# Mutating a nanobody against an Actinomycetes carrier domain-containing protein

The target was a carrier domain-containing protein from Actinomycetes.

Target sequence: METPDVRAVVTGTTAEVLGVDQADLHGAAALTDLPTFSSFRIVEIVERVEEELDTEVEASELTPDNLSRLDTLIALFERTLNADGVPG

Starting nanobody, numbered sequentially along the chain: DVQLVESGGGLVQPGGSLRLSCAASGFRFGLYNMSWFRQAPGKEREFIGAILPVTLNTYYAVSEKGRFTISRDNSKNTLYLQMNSLRPEDTAVYYCAASTNDKKELRPSDVLYWGQGTLVTVSS

All structures and effects on binding were computed from a model's assessment of the interface, not measured.

## 1. Pro53 to Leu

According to the structural model, Pro53 to Leu in the nanobody's CDR2 increased binding to the target. Both side chains rested against target Ser39, but nanobody Asn33 gained a hydrogen bond to that serine. Removing the rigid proline may have let the loops settle differently. This variant became the template, the base for further mutation.

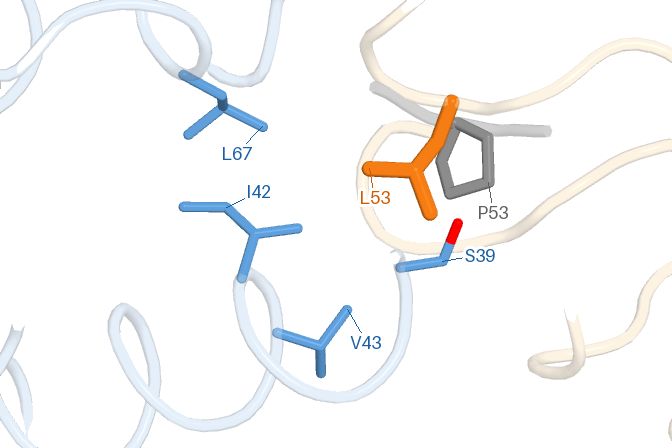
Pro53 to Leu, with the old side chain gray, the new one orange, and target Ser39, Ile42, Val43 and Leu67 blue. These views use one predicted model apiece and draw its polar contacts as dashes; some don't hold up in repeat predictions, and the text doesn't count them.

## 2. Gly30 to Tyr, Thr100 to Arg

With Gly30 to Tyr in CDR1 and Thr100 to Arg in CDR3, the predicted grip was far looser. Tyr30 reached target Ala59 and Leu62, and Arg100 formed a salt bridge with target Glu47. Nanobody Arg28 gained a salt bridge to target Glu56 but lost its hold on the target's Val57 backbone and Leu62. That shift may have outweighed the gains, though neither mutation could be blamed alone. The template stayed.

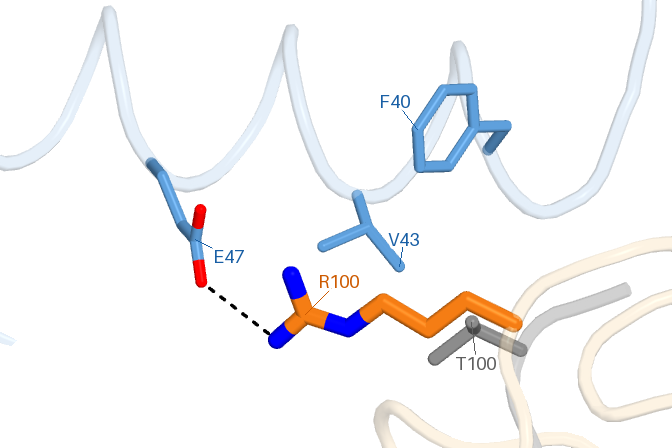
Thr100 to Arg beside target Phe40, Val43 and Glu47.

## 3. Asn101 to Asp, Arg107 to Pro

The computed outcome of Asn101 to Asp with Arg107 to Pro was a more stable complex. Neither CDR3 position touched the target consistently before or after, and nanobody Val54 lost contact with target Ile42, so the contacts did not explain the gain. Both mutations entered the template.

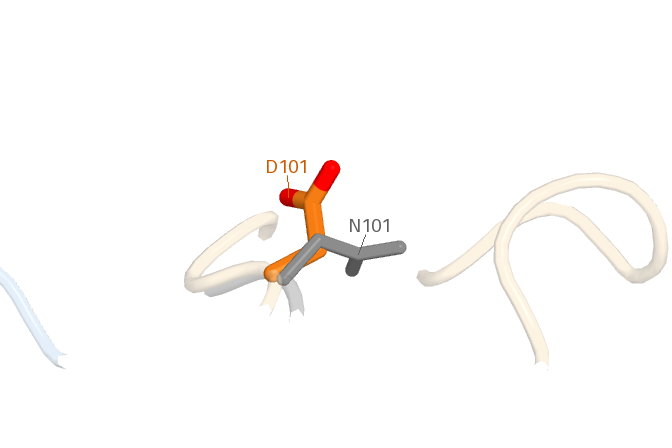
Asn101 to Asp, with no target residue near enough to draw.

## 4. Leu31 to Phe

In the model, Leu31 to Phe in CDR1 greatly decreased binding. Leucine had lain against target Val43 and Leu62; the ring kept both and reached Val46 and Glu47 on the target's helix. Nanobody Asn74 gained a hydrogen bond to the target's Leu62 backbone, while Val54 left target Thr32. Despite its reach, the ring probably suited this hydrophobic patch poorly in shape. Leu31 was kept.

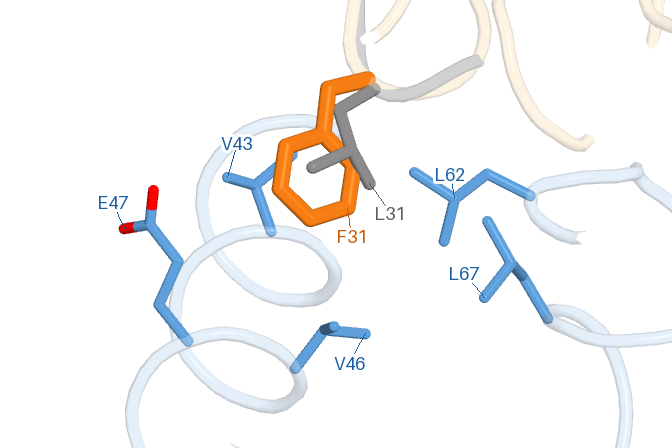
Leu31 to Phe among target Val43, Val46, Glu47, Leu62 and Leu67.

## 5. Leu53 to Ser, Thr58 to Ile

The variant with Leu53 to Ser and Thr58 to Ile, both in CDR2, had a tighter predicted grip. Leucine had pressed against target Ser39, whereas serine only grazed it and target Pro64. Position 58 made no lasting contact in either form, and nanobody Val54 lost contact with target Thr32. The contacts offered no clear reason for the gain, and the pair joined the template together.

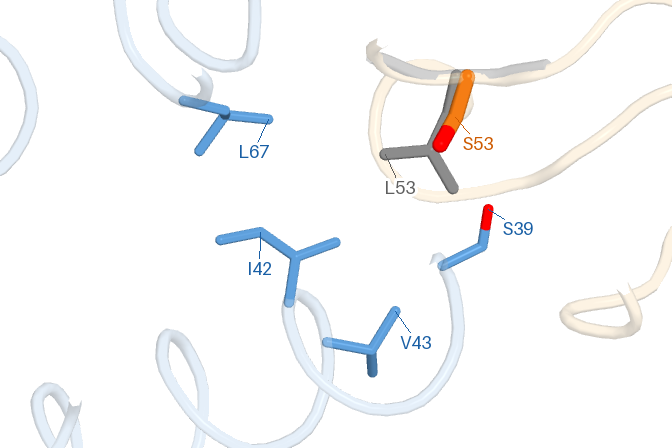
Leu53 to Ser near target Ser39, Ile42, Val43 and Leu67.

## 6. Gly30 to Thr

Gly30 to Thr was predicted to destabilize the complex severely. Glycine had only brushed target Leu62 and Leu67. Threonine met target Leu62 and Thr63 and hydrogen-bonded to the Leu62 backbone. As in step 2, added contact accompanied a worse result, suggesting that CDR1 needed glycine's small size or backbone freedom. The mutation was dropped.

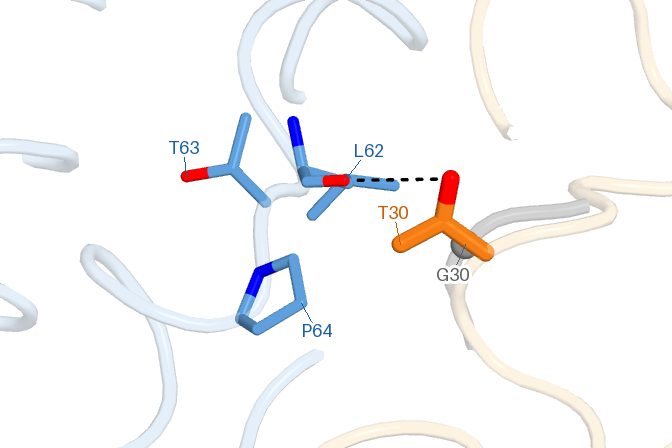
Gly30 to Thr beside target Leu62, Thr63 and Pro64.

## 7. Arg28 to Asp, Gly30 to Met

According to the model, Arg28 to Asp with Gly30 to Met sharply decreased binding. In CDR1, Arg28 had formed a salt bridge with target Glu50, hydrogen-bonded to the target's Val57 backbone and lain along target Ala59 and Leu62. The variant could not be placed reliably, so its contacts were unknown. Charge repulsion and the loss of glycine were both plausible causes. Neither mutation was kept.

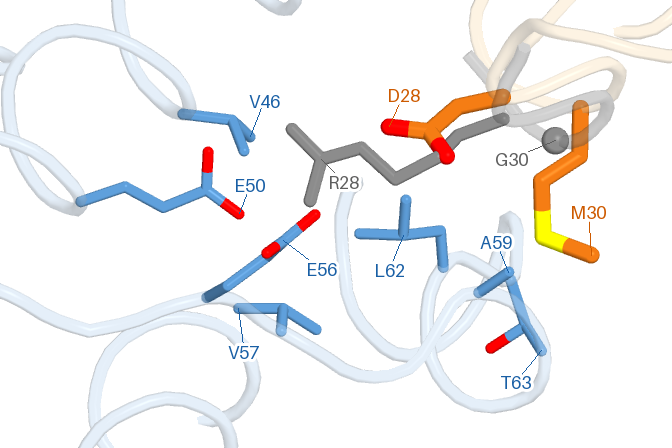
Arg28 to Asp and Gly30 to Met, with target residues including Glu50, Glu56, Val57 and Leu62.

## 8. Arg28 to Lys, Ser53 to Gly

With Arg28 to Lys and Ser53 to Gly, the modelled grip was much looser. Lysine paired with target Glu50 and Glu56 but lacked the bond to target Val57, and Gly53 lost the light touch on target Ser39. Nanobody Leu31 and Thr100 gained some packing, but Thr100 lost its backbone hydrogen bond with target Phe40. The missing hydrogen bonds may have mattered most. The template was unchanged.

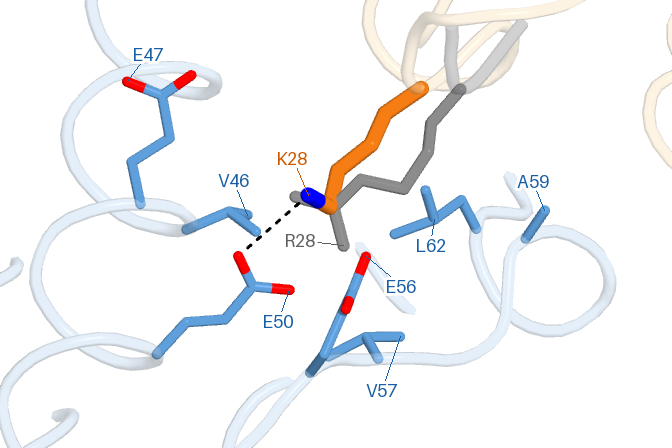
Arg28 to Lys near target Glu50, Glu56, Val57 and Leu62.

## 9. Leu31 to Val

The predicted outcome of Leu31 to Val was a far less stable complex. In this template leucine touched target Leu62, while valine touched both that residue and target Val43, so lost contact was not the explanation. Together with step 4, this suggested that leucine's particular length and branching mattered. Leucine stayed.

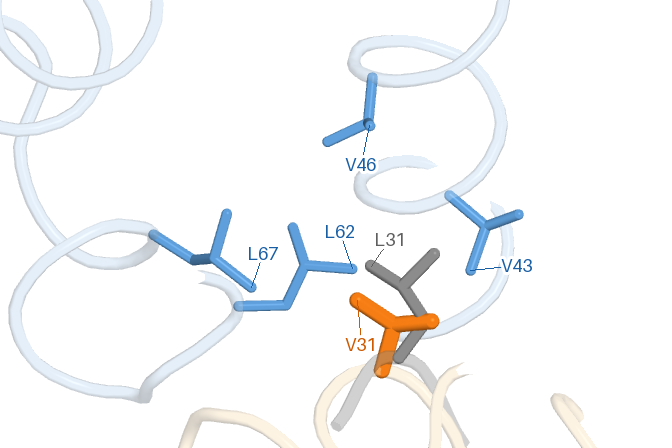
Leu31 to Val among target Val43, Val46, Leu62 and Leu67.

## 10. Thr100 to Asn

The model indicated that Thr100 to Asn decreased binding. Asparagine preserved both the backbone hydrogen bond and the packing with target Phe40, and also met target Ser39. Threonine's branched, partly nonpolar side chain may have suited the aromatic neighbor better than an amide did. Thr100 was retained.

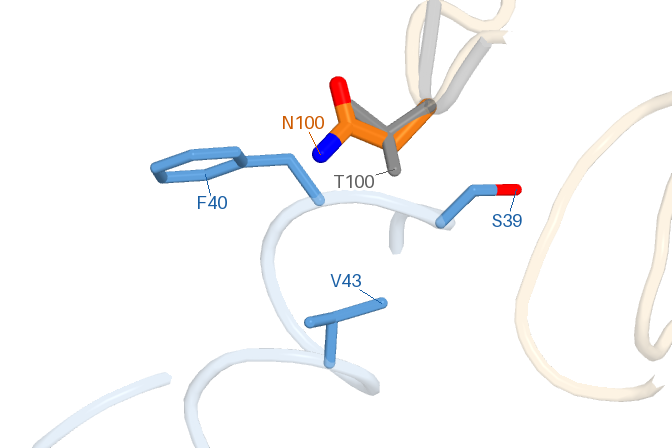
Thr100 to Asn beside target Ser39, Phe40 and Val43.

## 11. Arg28 to Lys

The Arg28 to Lys variant's predicted grip was looser than the template's. Lysine kept the salt bridge to target Glu50 and added one to target Glu56, while nanobody Leu31 picked up target Val46 and Leu67. However, the bond to the target's Val57 backbone and contact with target Ala59 disappeared. Positive charge apparently could not replace arginine's longer reach and broad hydrogen-bonding group. The loss was milder than in step 8, hinting that Gly53 had added harm there. Arg28 stayed.

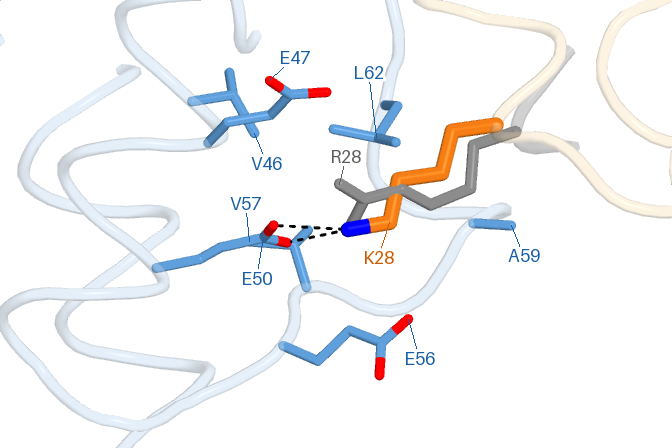
Arg28 to Lys with target Glu50, Glu56, Val57, Ala59 and Leu62.

## 12. Asn33 to Thr, Val54 to Ile

Asn33 to Thr in CDR1 with Val54 to Ile in CDR2 strongly destabilized the modelled complex. Thr33 still hydrogen-bonded to target Ser39, and nanobody Ser53 now did too. Ile54 kept valine's contacts with target Phe37, Ile42, Leu67 and Ser68 and added target Pro64. Crowding was possible, but the contacts neither explained the loss nor singled out a mutation. Both were discarded.

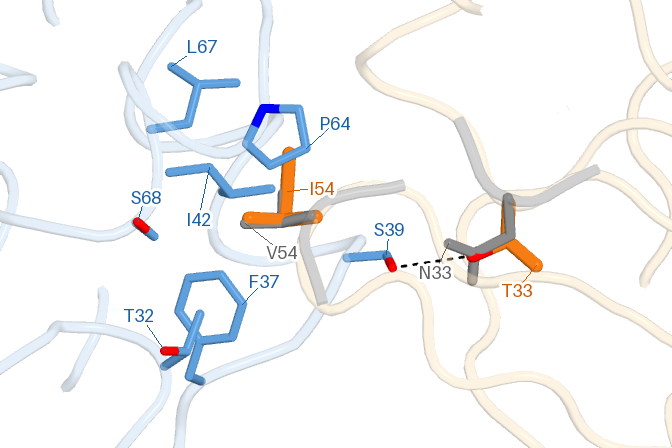
Val54 to Ile and Asn33 to Thr, with target residues including Phe37, Ser39, Ile42, Pro64 and Leu67.

## 13. Asn33 to Leu

According to the structural model, Asn33 to Leu greatly decreased binding. Asparagine had hydrogen-bonded to target Ser39, whereas the similarly sized but nonpolar leucine found no consistent partner. Losing that bond probably contributed, although step 12 showed that keeping it was no guarantee. The template kept Asn33.

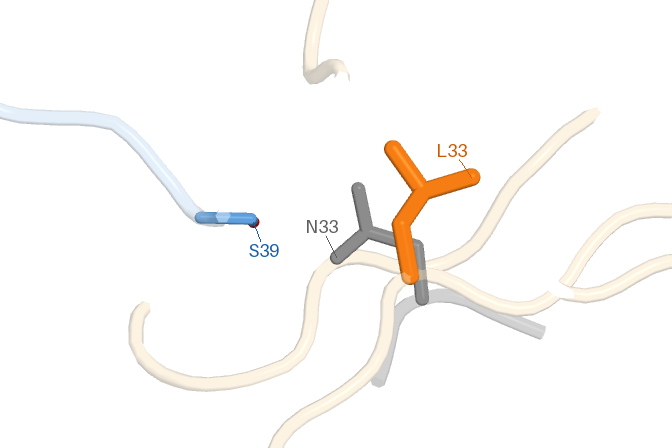
Asn33 to Leu near target Ser39.

## 14. Leu31 to Val, Asp102 to Pro

With Leu31 to Val and Asp102 to Pro, the computed grip was far looser. Leu31 had touched target Leu62, and Asp102 in CDR3 had hydrogen-bonded to both the backbone and side chain of target Ser39. No dependable arrangement emerged for the variant. Proline lacks aspartate's hydrogen-bonding side chain, but Val31 alone had been very damaging in step 9, so proline's share was unknown. Neither was carried forward.

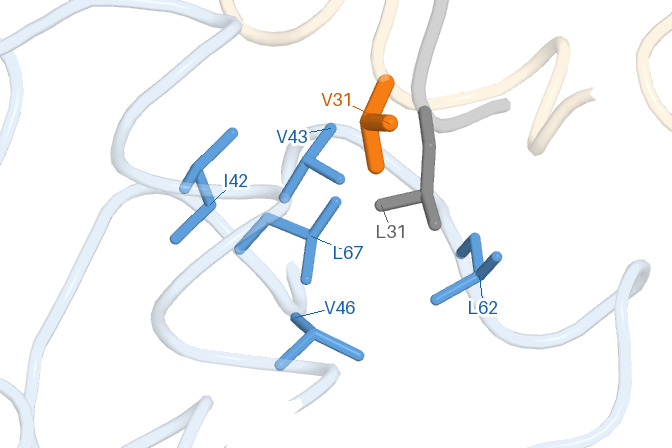
Leu31 to Val with target Ile42, Val43, Val46, Leu62 and Leu67.

## 15. Arg28 to Lys, Pro107 to Arg

The predicted outcome of Arg28 to Lys with Pro107 to Arg was a less stable complex. Lysine again bridged target Glu50 and Glu56 and lost the bond to target Val57. Position 107 stayed out of regular contact. The resemblance to step 11 suggested that lysine accounted for most of the loss. The template stood.

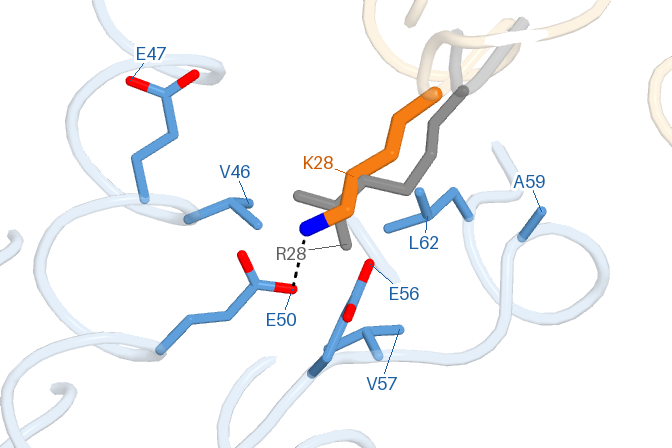
Arg28 to Lys beside target Glu50, Glu56, Val57 and Leu62.

## 16. Thr100 to Asp

In the model, Thr100 to Asp decreased binding. Both residues lay against target Phe40 and shared a backbone hydrogen bond with it, so the contacts showed no cause. As with asparagine, a more polar side chain may have been a poorer neighbor for the ring. The mutation was set aside.

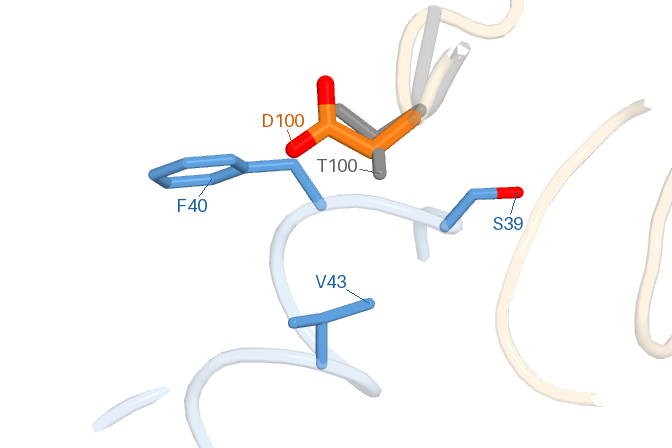
Thr100 to Asp near target Ser39, Phe40 and Val43.

## 17. Arg28 to Thr, Ser53 to Leu

The variant with Arg28 to Thr and Ser53 to Leu had a much looser predicted grip. Its position on the target was too uncertain to assign contacts. Short, neutral threonine could not reproduce arginine's salt bridge to target Glu50. Since an earlier template had tolerated Leu53 against target Ser39, Thr28 was the likelier cause, though it was not tested alone. Both were dropped.

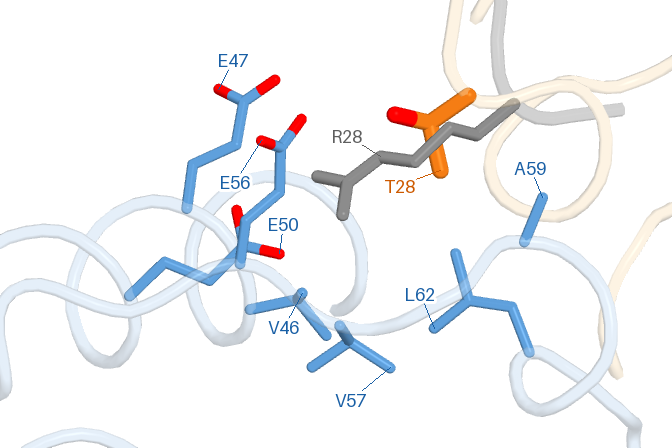
Arg28 to Thr with target Glu50, Glu56, Val57, Ala59 and Leu62.

## The final design

The best design was the template from step 5, carrying Pro53 to Ser, Thr58 to Ile, Asn101 to Asp and Arg107 to Pro. It was predicted to bind far better than the start, and its interface was modelled with confidence.

Final sequence: DVQLVESGGGLVQPGGSLRLSCAASGFRFGLYNMSWFRQAPGKEREFIGAILSVTLNIYYAVSEKGRFTISRDNSKNTLYLQMNSLRPEDTAVYYCAASTDDKKELPPSDVLYWGQGTLVTVSS

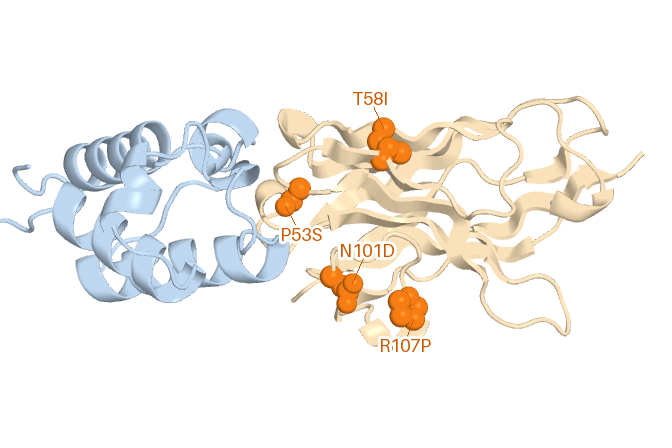
The final complex, with the target pale blue, the nanobody pale orange and side chains that differ from the start as orange spheres.

## What the predictions favored

In CDR1, the predictions favored arginine at 28 to engage both target Glu50 and the target's Val57 backbone, glycine at 30, leucine at 31 against target Leu62, and asparagine at 33 to hydrogen-bond with target Ser39.

In CDR2, the favored design set compact, hydrophobic Val54 among target Phe37, Ile42, Leu67 and Ser68, with Thr55 on target Thr32 and Leu56 on target Pro64. In CDR3, Thr100 met target Phe40 through packing and a backbone hydrogen bond, while Asp102 supplied a polar partner for target Ser39.

The predicted gains came from positions at the edge of the interface or outside it. The predictions argued against replacing Arg28, even with lysine, adding a side chain at 30, resizing Leu31, making 33 nonpolar, or putting asparagine or aspartate at 100. Extra contacts at the core positions repeatedly accompanied weaker predicted binding.